Side-chain substitutions in a minibinder against cyclic pyranopterin monophosphate synthase

The target is cyclic pyranopterin monophosphate synthase from saccharomyceta.

Target sequence: MRCFTSFSPRPRESTRNEEDNARLTHVSDAGSAHMVSISAKAVTCRTAMATCTVRFSNQTAVSLIRENQMKKGDVLGVARIAGIMAAKRTAELIPLCHPIAISHASVDLETSEEHKSITILATVTCDGKTGVEMEALTAASTAALTVYDMCKAVDKGMVIEGLKVVLKEGGKGGRWEMH

Starting binder, 73 residues, which serves as the first baseline: GSEEEILEKLSEMKKRYGADYLAFEYIEERIKNIGTGFSEDEVRFLEKIADFEMPDNEEYKDAFREIIELAQQ

All structures and binding outcomes here are predictions drawn from a modelled interface, and none has been measured.

The first mutant is L22V/I34V. Binder Leu22, in the second helix, rests on target Ile81 and Ile84, while Ile34, in the following loop, lies against target Asn68 and Asp74. According to the prediction, this mutant binds far worse than the baseline. No reliable complex emerges. Valine may be too short at either site, but the two substitutions cannot be separated.

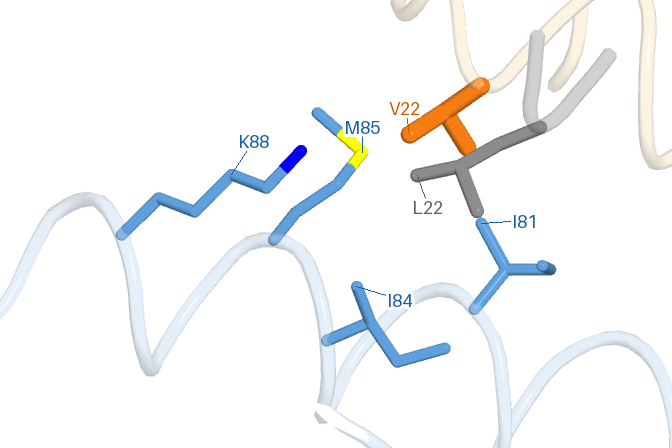
L22V near target Ile81, Ile84, Met85 and Lys88, with the old side chain gray, the new one orange and target residues blue. Each close-up shows one of several predicted models, with close polar atoms joined by dashes; some don't hold up in repeat predictions, and the text doesn't count them.

E25Q/I34L alters the same loop residue along with Glu25, which forms a salt bridge from the second helix to target Arg80. The predicted effect is weaker binding. Gln25 has no lasting partner, Leu34 shifts to target Gly73, and the backbone hydrogen bond between binder Asn33 and target Asn68 disappears. Loss of the charge that attracts the arginine is one plausible cause.

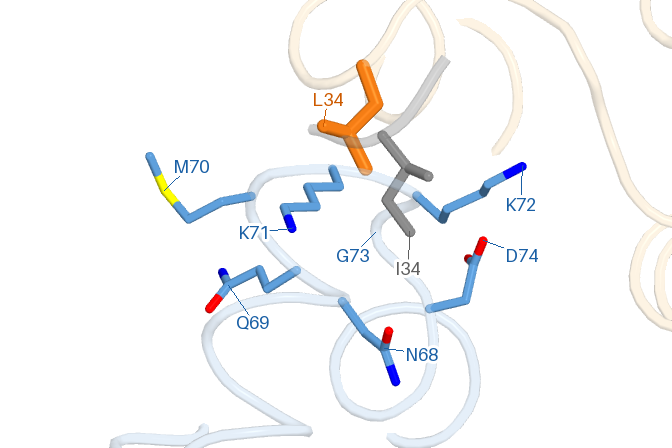
I34L beside the target loop from Asn68 to Asp74.

E25D/I34Q shortens the acid paired with target Arg80 and puts an amide in place of the isoleucine on target Asn68 and Asp74. Relative to the baseline, it seems to disfavor the modelled complex. Asp25 makes no consistent contact, suggesting that reach matters as well as charge. Gln34 retains only Asn68, and binder Asn33 and Ser39 lose their hydrogen bonds to target Asn68 and Lys72.

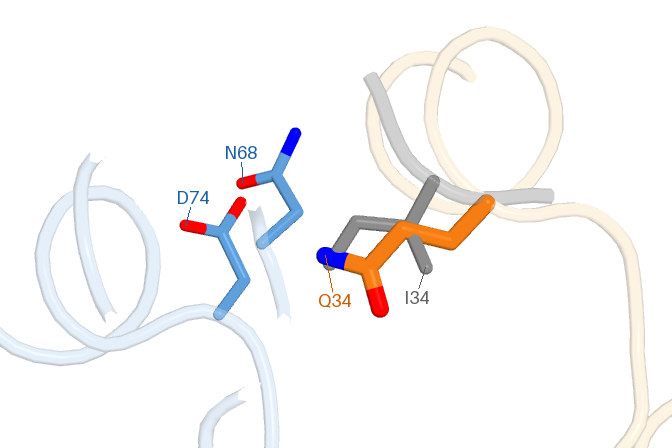
I34Q with target Asn68 and Asp74.

R30M/S39Y replaces Arg30 of the second helix, which only grazes target Gly73 and Asp74, and the loop residue Ser39, which hydrogen-bonds to the backbone of target Lys72. The predicted result is much poorer binding. The complex has no dependable arrangement. Tyrosine probably cannot mimic a small serine so near the target backbone, although removing the arginine's charge could also matter.

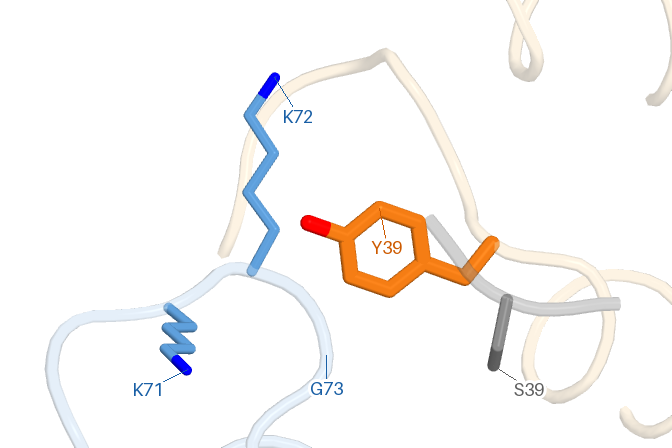
S39Y with target Lys71, Lys72 and Gly73.

N33D/E42D changes Asn33, with its backbone hydrogen bond to target Asn68, and Glu42, which leans from the third helix onto target Lys72 and Gly73. These substitutions are predicted to disfavor binding. Asp33 merely brushes the target loop, and Asp42 sits close to target Asp74, where like charges may repel. Binder Ile34 also leaves its partners, and Tyr26 loses target Gly77.

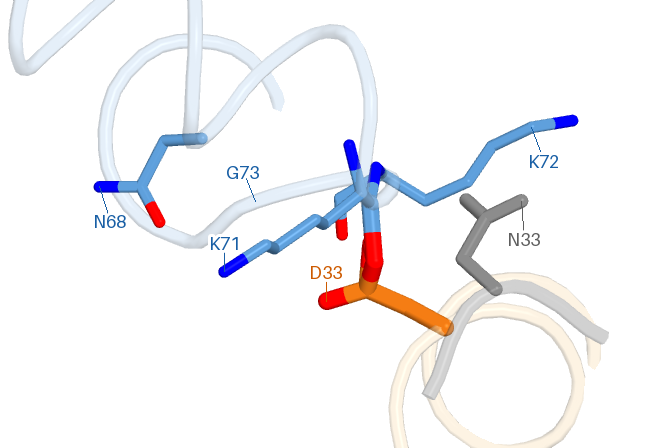
N33D with target Asn68, Lys71, Lys72 and Gly73, the old binder superimposed on the new pose.

I34A/F45L trims the isoleucine on target Asn68 and Asp74 and removes the ring of Phe45, which packs from the third helix onto target Val78 and Ile81. The prediction has this mutant binding far worse than the baseline. It finds no convincing position on the target, perhaps because both replacements offer less nonpolar surface.

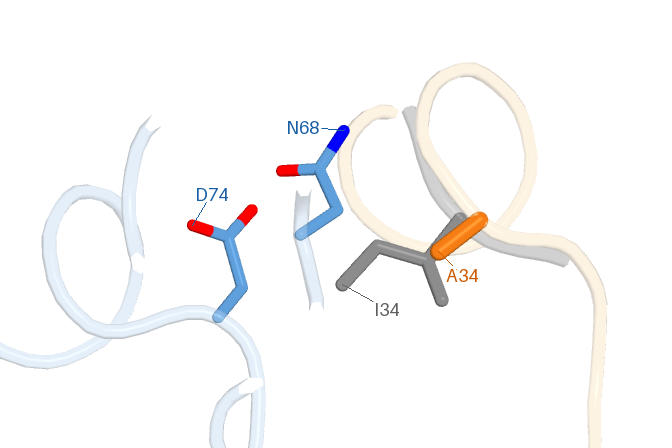
I34A with target Asn68 and Asp74, the mutant superimposed on the earlier design's pose.

R30M/F52W again replaces the arginine at the fringe of target Gly73 and Asp74, and enlarges Phe52, which lies in the third helix against target Met85, Lys88 and Arg89. Binding is expected to become much weaker. The model yields no trustworthy pose. Tryptophan may be too bulky here, but both mutants carrying R30M fare very poorly, so the arginine may matter more than its light contacts imply.

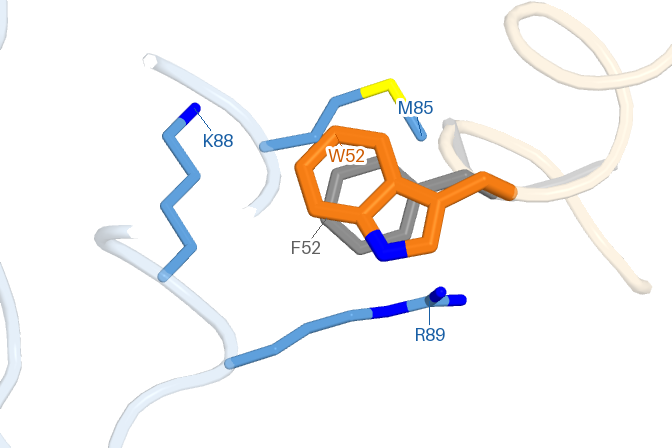
F52W with target Met85, Lys88 and Arg89, the mutant superimposed on the earlier design's pose.

I34R/E42D puts a long cation in place of the isoleucine on target Asn68 and Asp74, and shortens the glutamate on target Lys72 and Gly73. In the model, complex formation seems essentially unaffected. Arg34 packs along the target loop and hydrogen-bonds to Asn68 and the backbone of Met70 and Gly73. Asp42, however, loses steady contact, and binder Asn33 and Ser39 give up their hydrogen bonds. Gains and losses may cancel, and the baseline is retained.

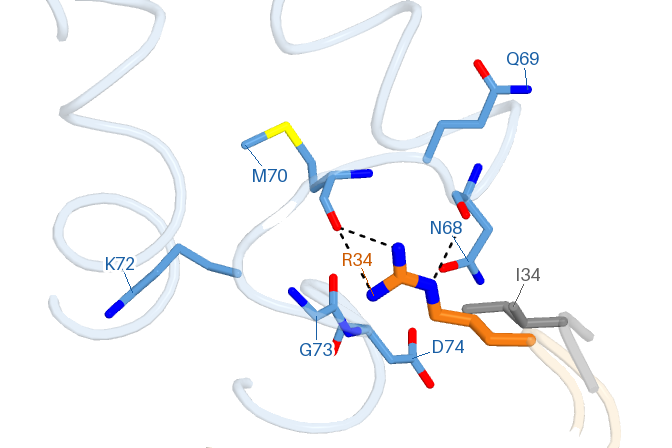
I34R with target Asn68, Met70, Gly73, Asp74 and neighboring loop residues.

E29K/D41V reverses the charge of Glu29, another partner of target Arg80 in the second helix, and replaces Asp41 of the third helix, which scarcely reaches target Lys72. The computed outcome is poorer binding. Val41 does pack on Lys72, but Lys29 now places a positive charge near Arg80. Trading a salt bridge for repulsion probably outweighs the added packing.

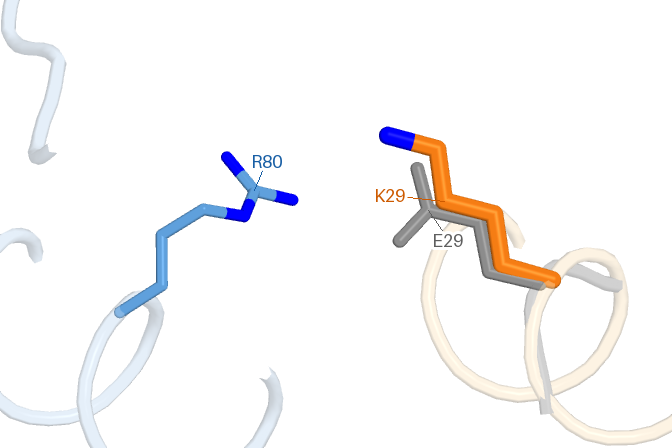
E29K with target Arg80, the old binder superimposed on the new pose.

Y26F/I34K removes the hydroxyl of Tyr26, which lies in the second helix against target Asp74, Gly77, Val78 and Ile81, and substitutes lysine for the isoleucine on target Asn68 and Asp74. The pair is predicted to favor binding, and this mutant becomes the baseline. Phe26 keeps the nonpolar contacts but leaves Asp74, while Lys34 packs on Asn68 and hydrogen-bonds to the backbone of target Met70. Binder Glu25 and Phe45 gain packing on target Ile81 and Ala82, respectively, and binder Glu42 gains a hydrogen bond to the backbone of Asp74. Lysine, like arginine, appears able to reach the loop's carbonyl oxygens, though its contribution cannot be separated from that of Phe26.

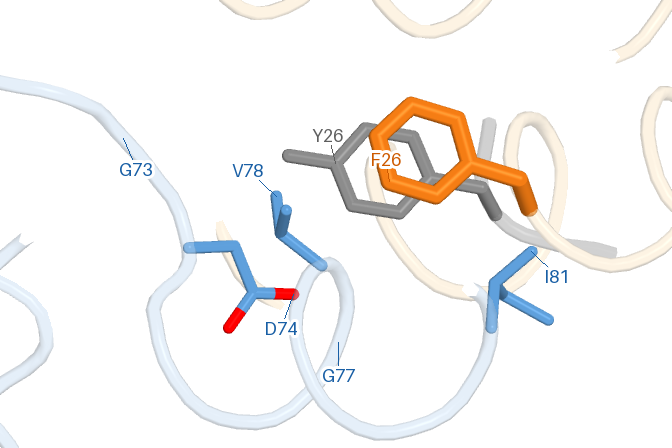
Y26F with target Gly73, Asp74, Gly77, Val78 and Ile81.

E25D/N33Q shortens Glu25, which bridges to target Arg80 and touches Ile81, and lengthens Asn33, which in this baseline hydrogen-bonds to target Asp74. According to the prediction, it binds far worse. Gln33 bonds to both Asp74 and Asn68 of the target, but Asp25 hardly reaches Arg80, and binder Lys34, Ser39 and Glu42 all lose their hydrogen bonds to the target backbone. A local gain apparently cannot repay this wider disruption.

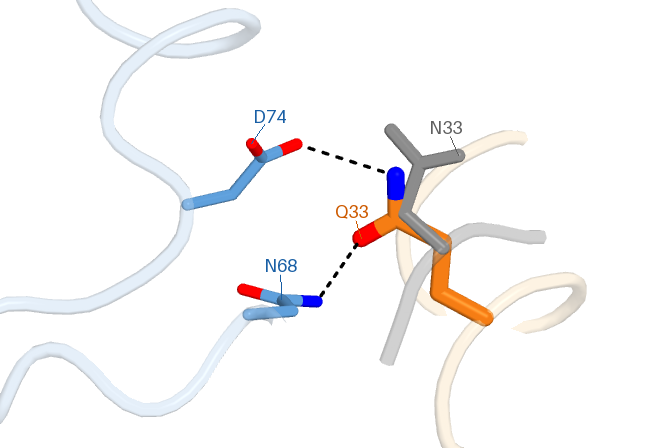
N33Q with target Asn68 and Asp74.

N33T/E42D alters the asparagine bonded to target Asp74 and the glutamate that packs on target Gly73 and bonds to the Asp74 backbone. The expected effect is that binding weakens. Thr33 only skims the target, and Asp42 has no stable partner, possibly because both fall short. Binder Glu29 ends up near the like-charged Asp74, Ser39 loses its hydrogen bond, and Glu25 and Phe26 shed some packing.

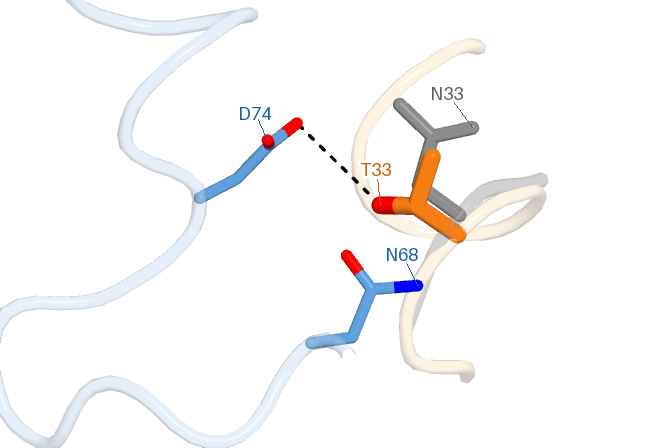
N33T with target Asn68 and Asp74.

N33G/F52Y removes the side chain bonded to target Asp74 and adds a hydroxyl to the ring on target Met85, Lys88 and Arg89. Relative to the baseline, it seems to disfavor the computed complex. Gly33 holds no steady contact, Tyr52 loses Lys88, and binder Lys34 no longer bonds to target Met70. Glycine may loosen the end of the helix that positions this lysine, though the tyrosine could also contribute.

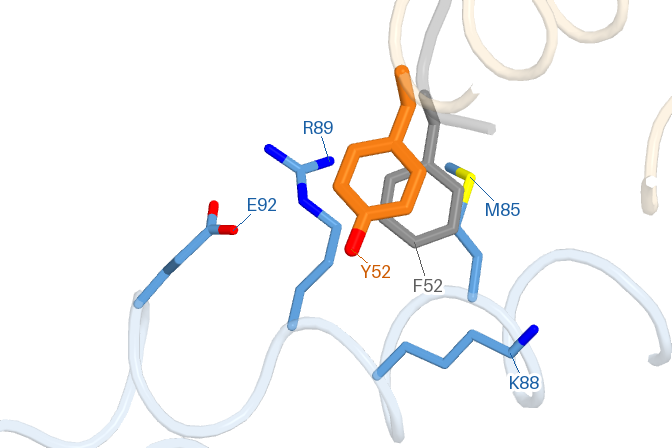
F52Y with target Met85, Lys88, Arg89 and Glu92.

E25Y/F52Y combines the same change over target Met85, Lys88 and Arg89 with replacement of the glutamate on target Arg80 and Ile81. The predicted result is much poorer binding. No credible pose is found. Since the preceding mutant still docks with Tyr52, suspicion falls on Tyr25, which is bulky and cannot supply a salt bridge.

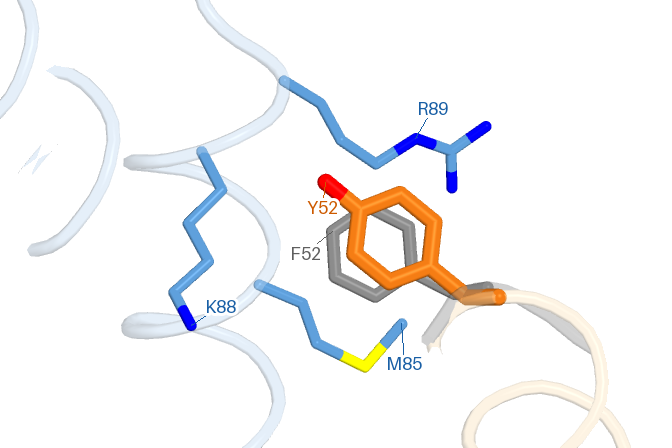
F52Y with target Met85, Lys88 and Arg89, the mutant superimposed on the earlier design's pose.

E42Q/F45I neutralizes the glutamate at target Gly73 and Asp74 and replaces the phenylalanine that now spans target Val78, Ile81, Ala82 and Met85. These substitutions are predicted to disfavor binding strongly. The binder has no well-defined placement. As with leucine earlier, an aliphatic side chain may fail to cover the patch beneath the ring, although neither replacement is tested alone.

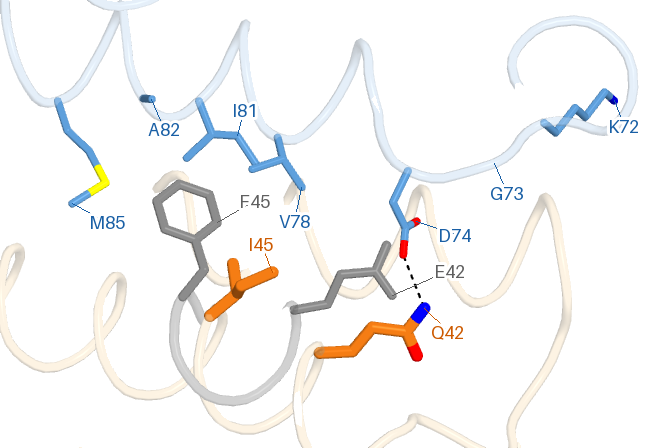
E42Q/F45I with the target's Lys72 to Asp74 segment, Val78, Ile81, Ala82 and Met85.

D41Y/E42D puts a ring in place of the aspartate that grazes target Lys72 and shortens the glutamate at target Gly73 and Asp74. The model has it binding about as well as the baseline, which stays in place. Tyr41 packs on Lys72, while Asp42 loses the backbone hydrogen bond. Binder Glu25, Phe26 and Ser39 lose contacts too, and Glu29 nears target Asp74. The ring's packing may offset these costs.

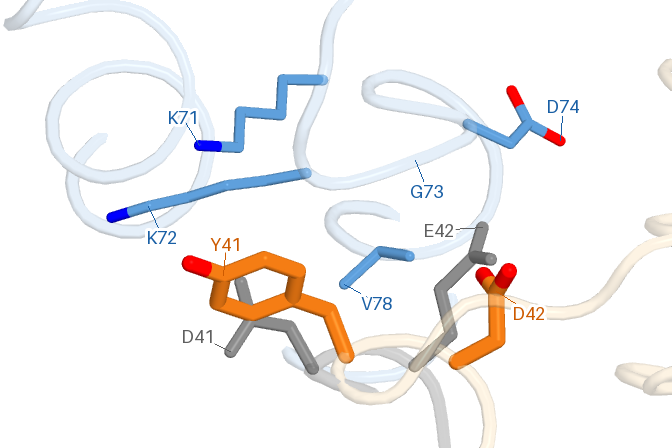
D41Y/E42D with target Lys71, Lys72, Gly73, Asp74 and Val78.

D41F/D51L replaces two aspartates in the third helix: Asp41, at the edge of target Lys72, and Asp51, which has no regular target contact. Binding is expected to become stronger, and both substitutions are kept. Phe41 reaches a new partner, target Met150, while Leu51 remains out of contact and binder Ile49 moves from target Ile81 to Met85. Packing between the ring and the methionine is a plausible source of the gain, but an indirect effect of Leu51 cannot be excluded.

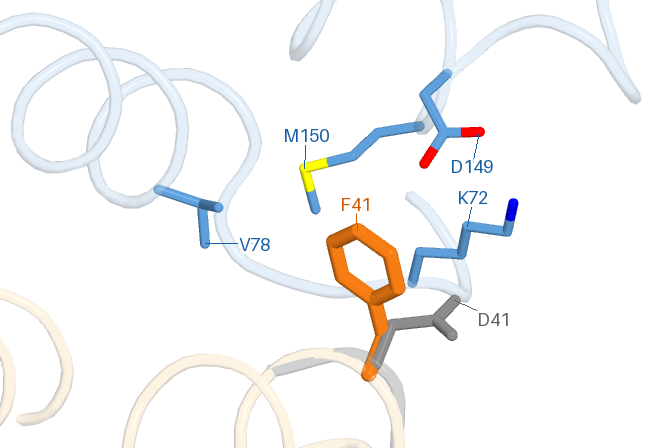
D41F with target Lys72, Val78, Asp149 and Met150, the old binder superimposed on the new pose.

This mutant, Y26F/I34K/D41F/D51L relative to the start, is the best overall. It has a confidently modelled interface and is predicted to bind far better than the starting binder.

Final sequence: GSEEEILEKLSEMKKRYGADYLAFEFIEERIKNKGTGFSEFEVRFLEKIALFEMPDNEEYKDAFREIIELAQQ

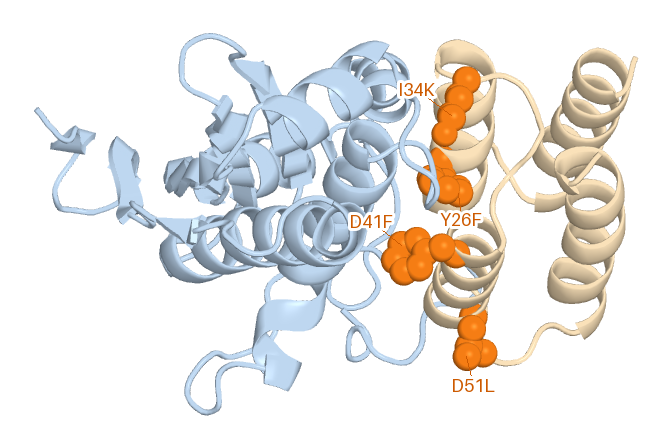
The whole final complex, with the target pale blue, the binder pale orange and the side chains that differ from the start as orange spheres.

The predictions favor a binder that covers the target's helical face, from Val78 to Arg89, with nonpolar side chains: Leu22, Phe26, Phe45, Ile49 and Phe52. Another phenylalanine at binder position 41 can extend this cover to target Met150. Beside the nonpolar patch, target Arg80 is best met by glutamates at binder positions 25 and 29.

The target loop from Asn68 to Asp74 calls for hydrogen-bonding partners of suitable length, many directed at its backbone. The favored binder set is Asn33, a long cation such as Lys34, a small Ser39 and Glu42, with Arg30 left in place nearby.

Because substitutions come in pairs, the cautions for single positions are inferences. The predictions argue against smaller side chains at binder positions 22 and 45, larger rings at 52, bulk at 39, and any loss of charge or reach opposite target Arg80. They also discourage placing an acid where it faces the carboxylate of target Asp74, or shortening Glu42, which at best breaks even alongside another change.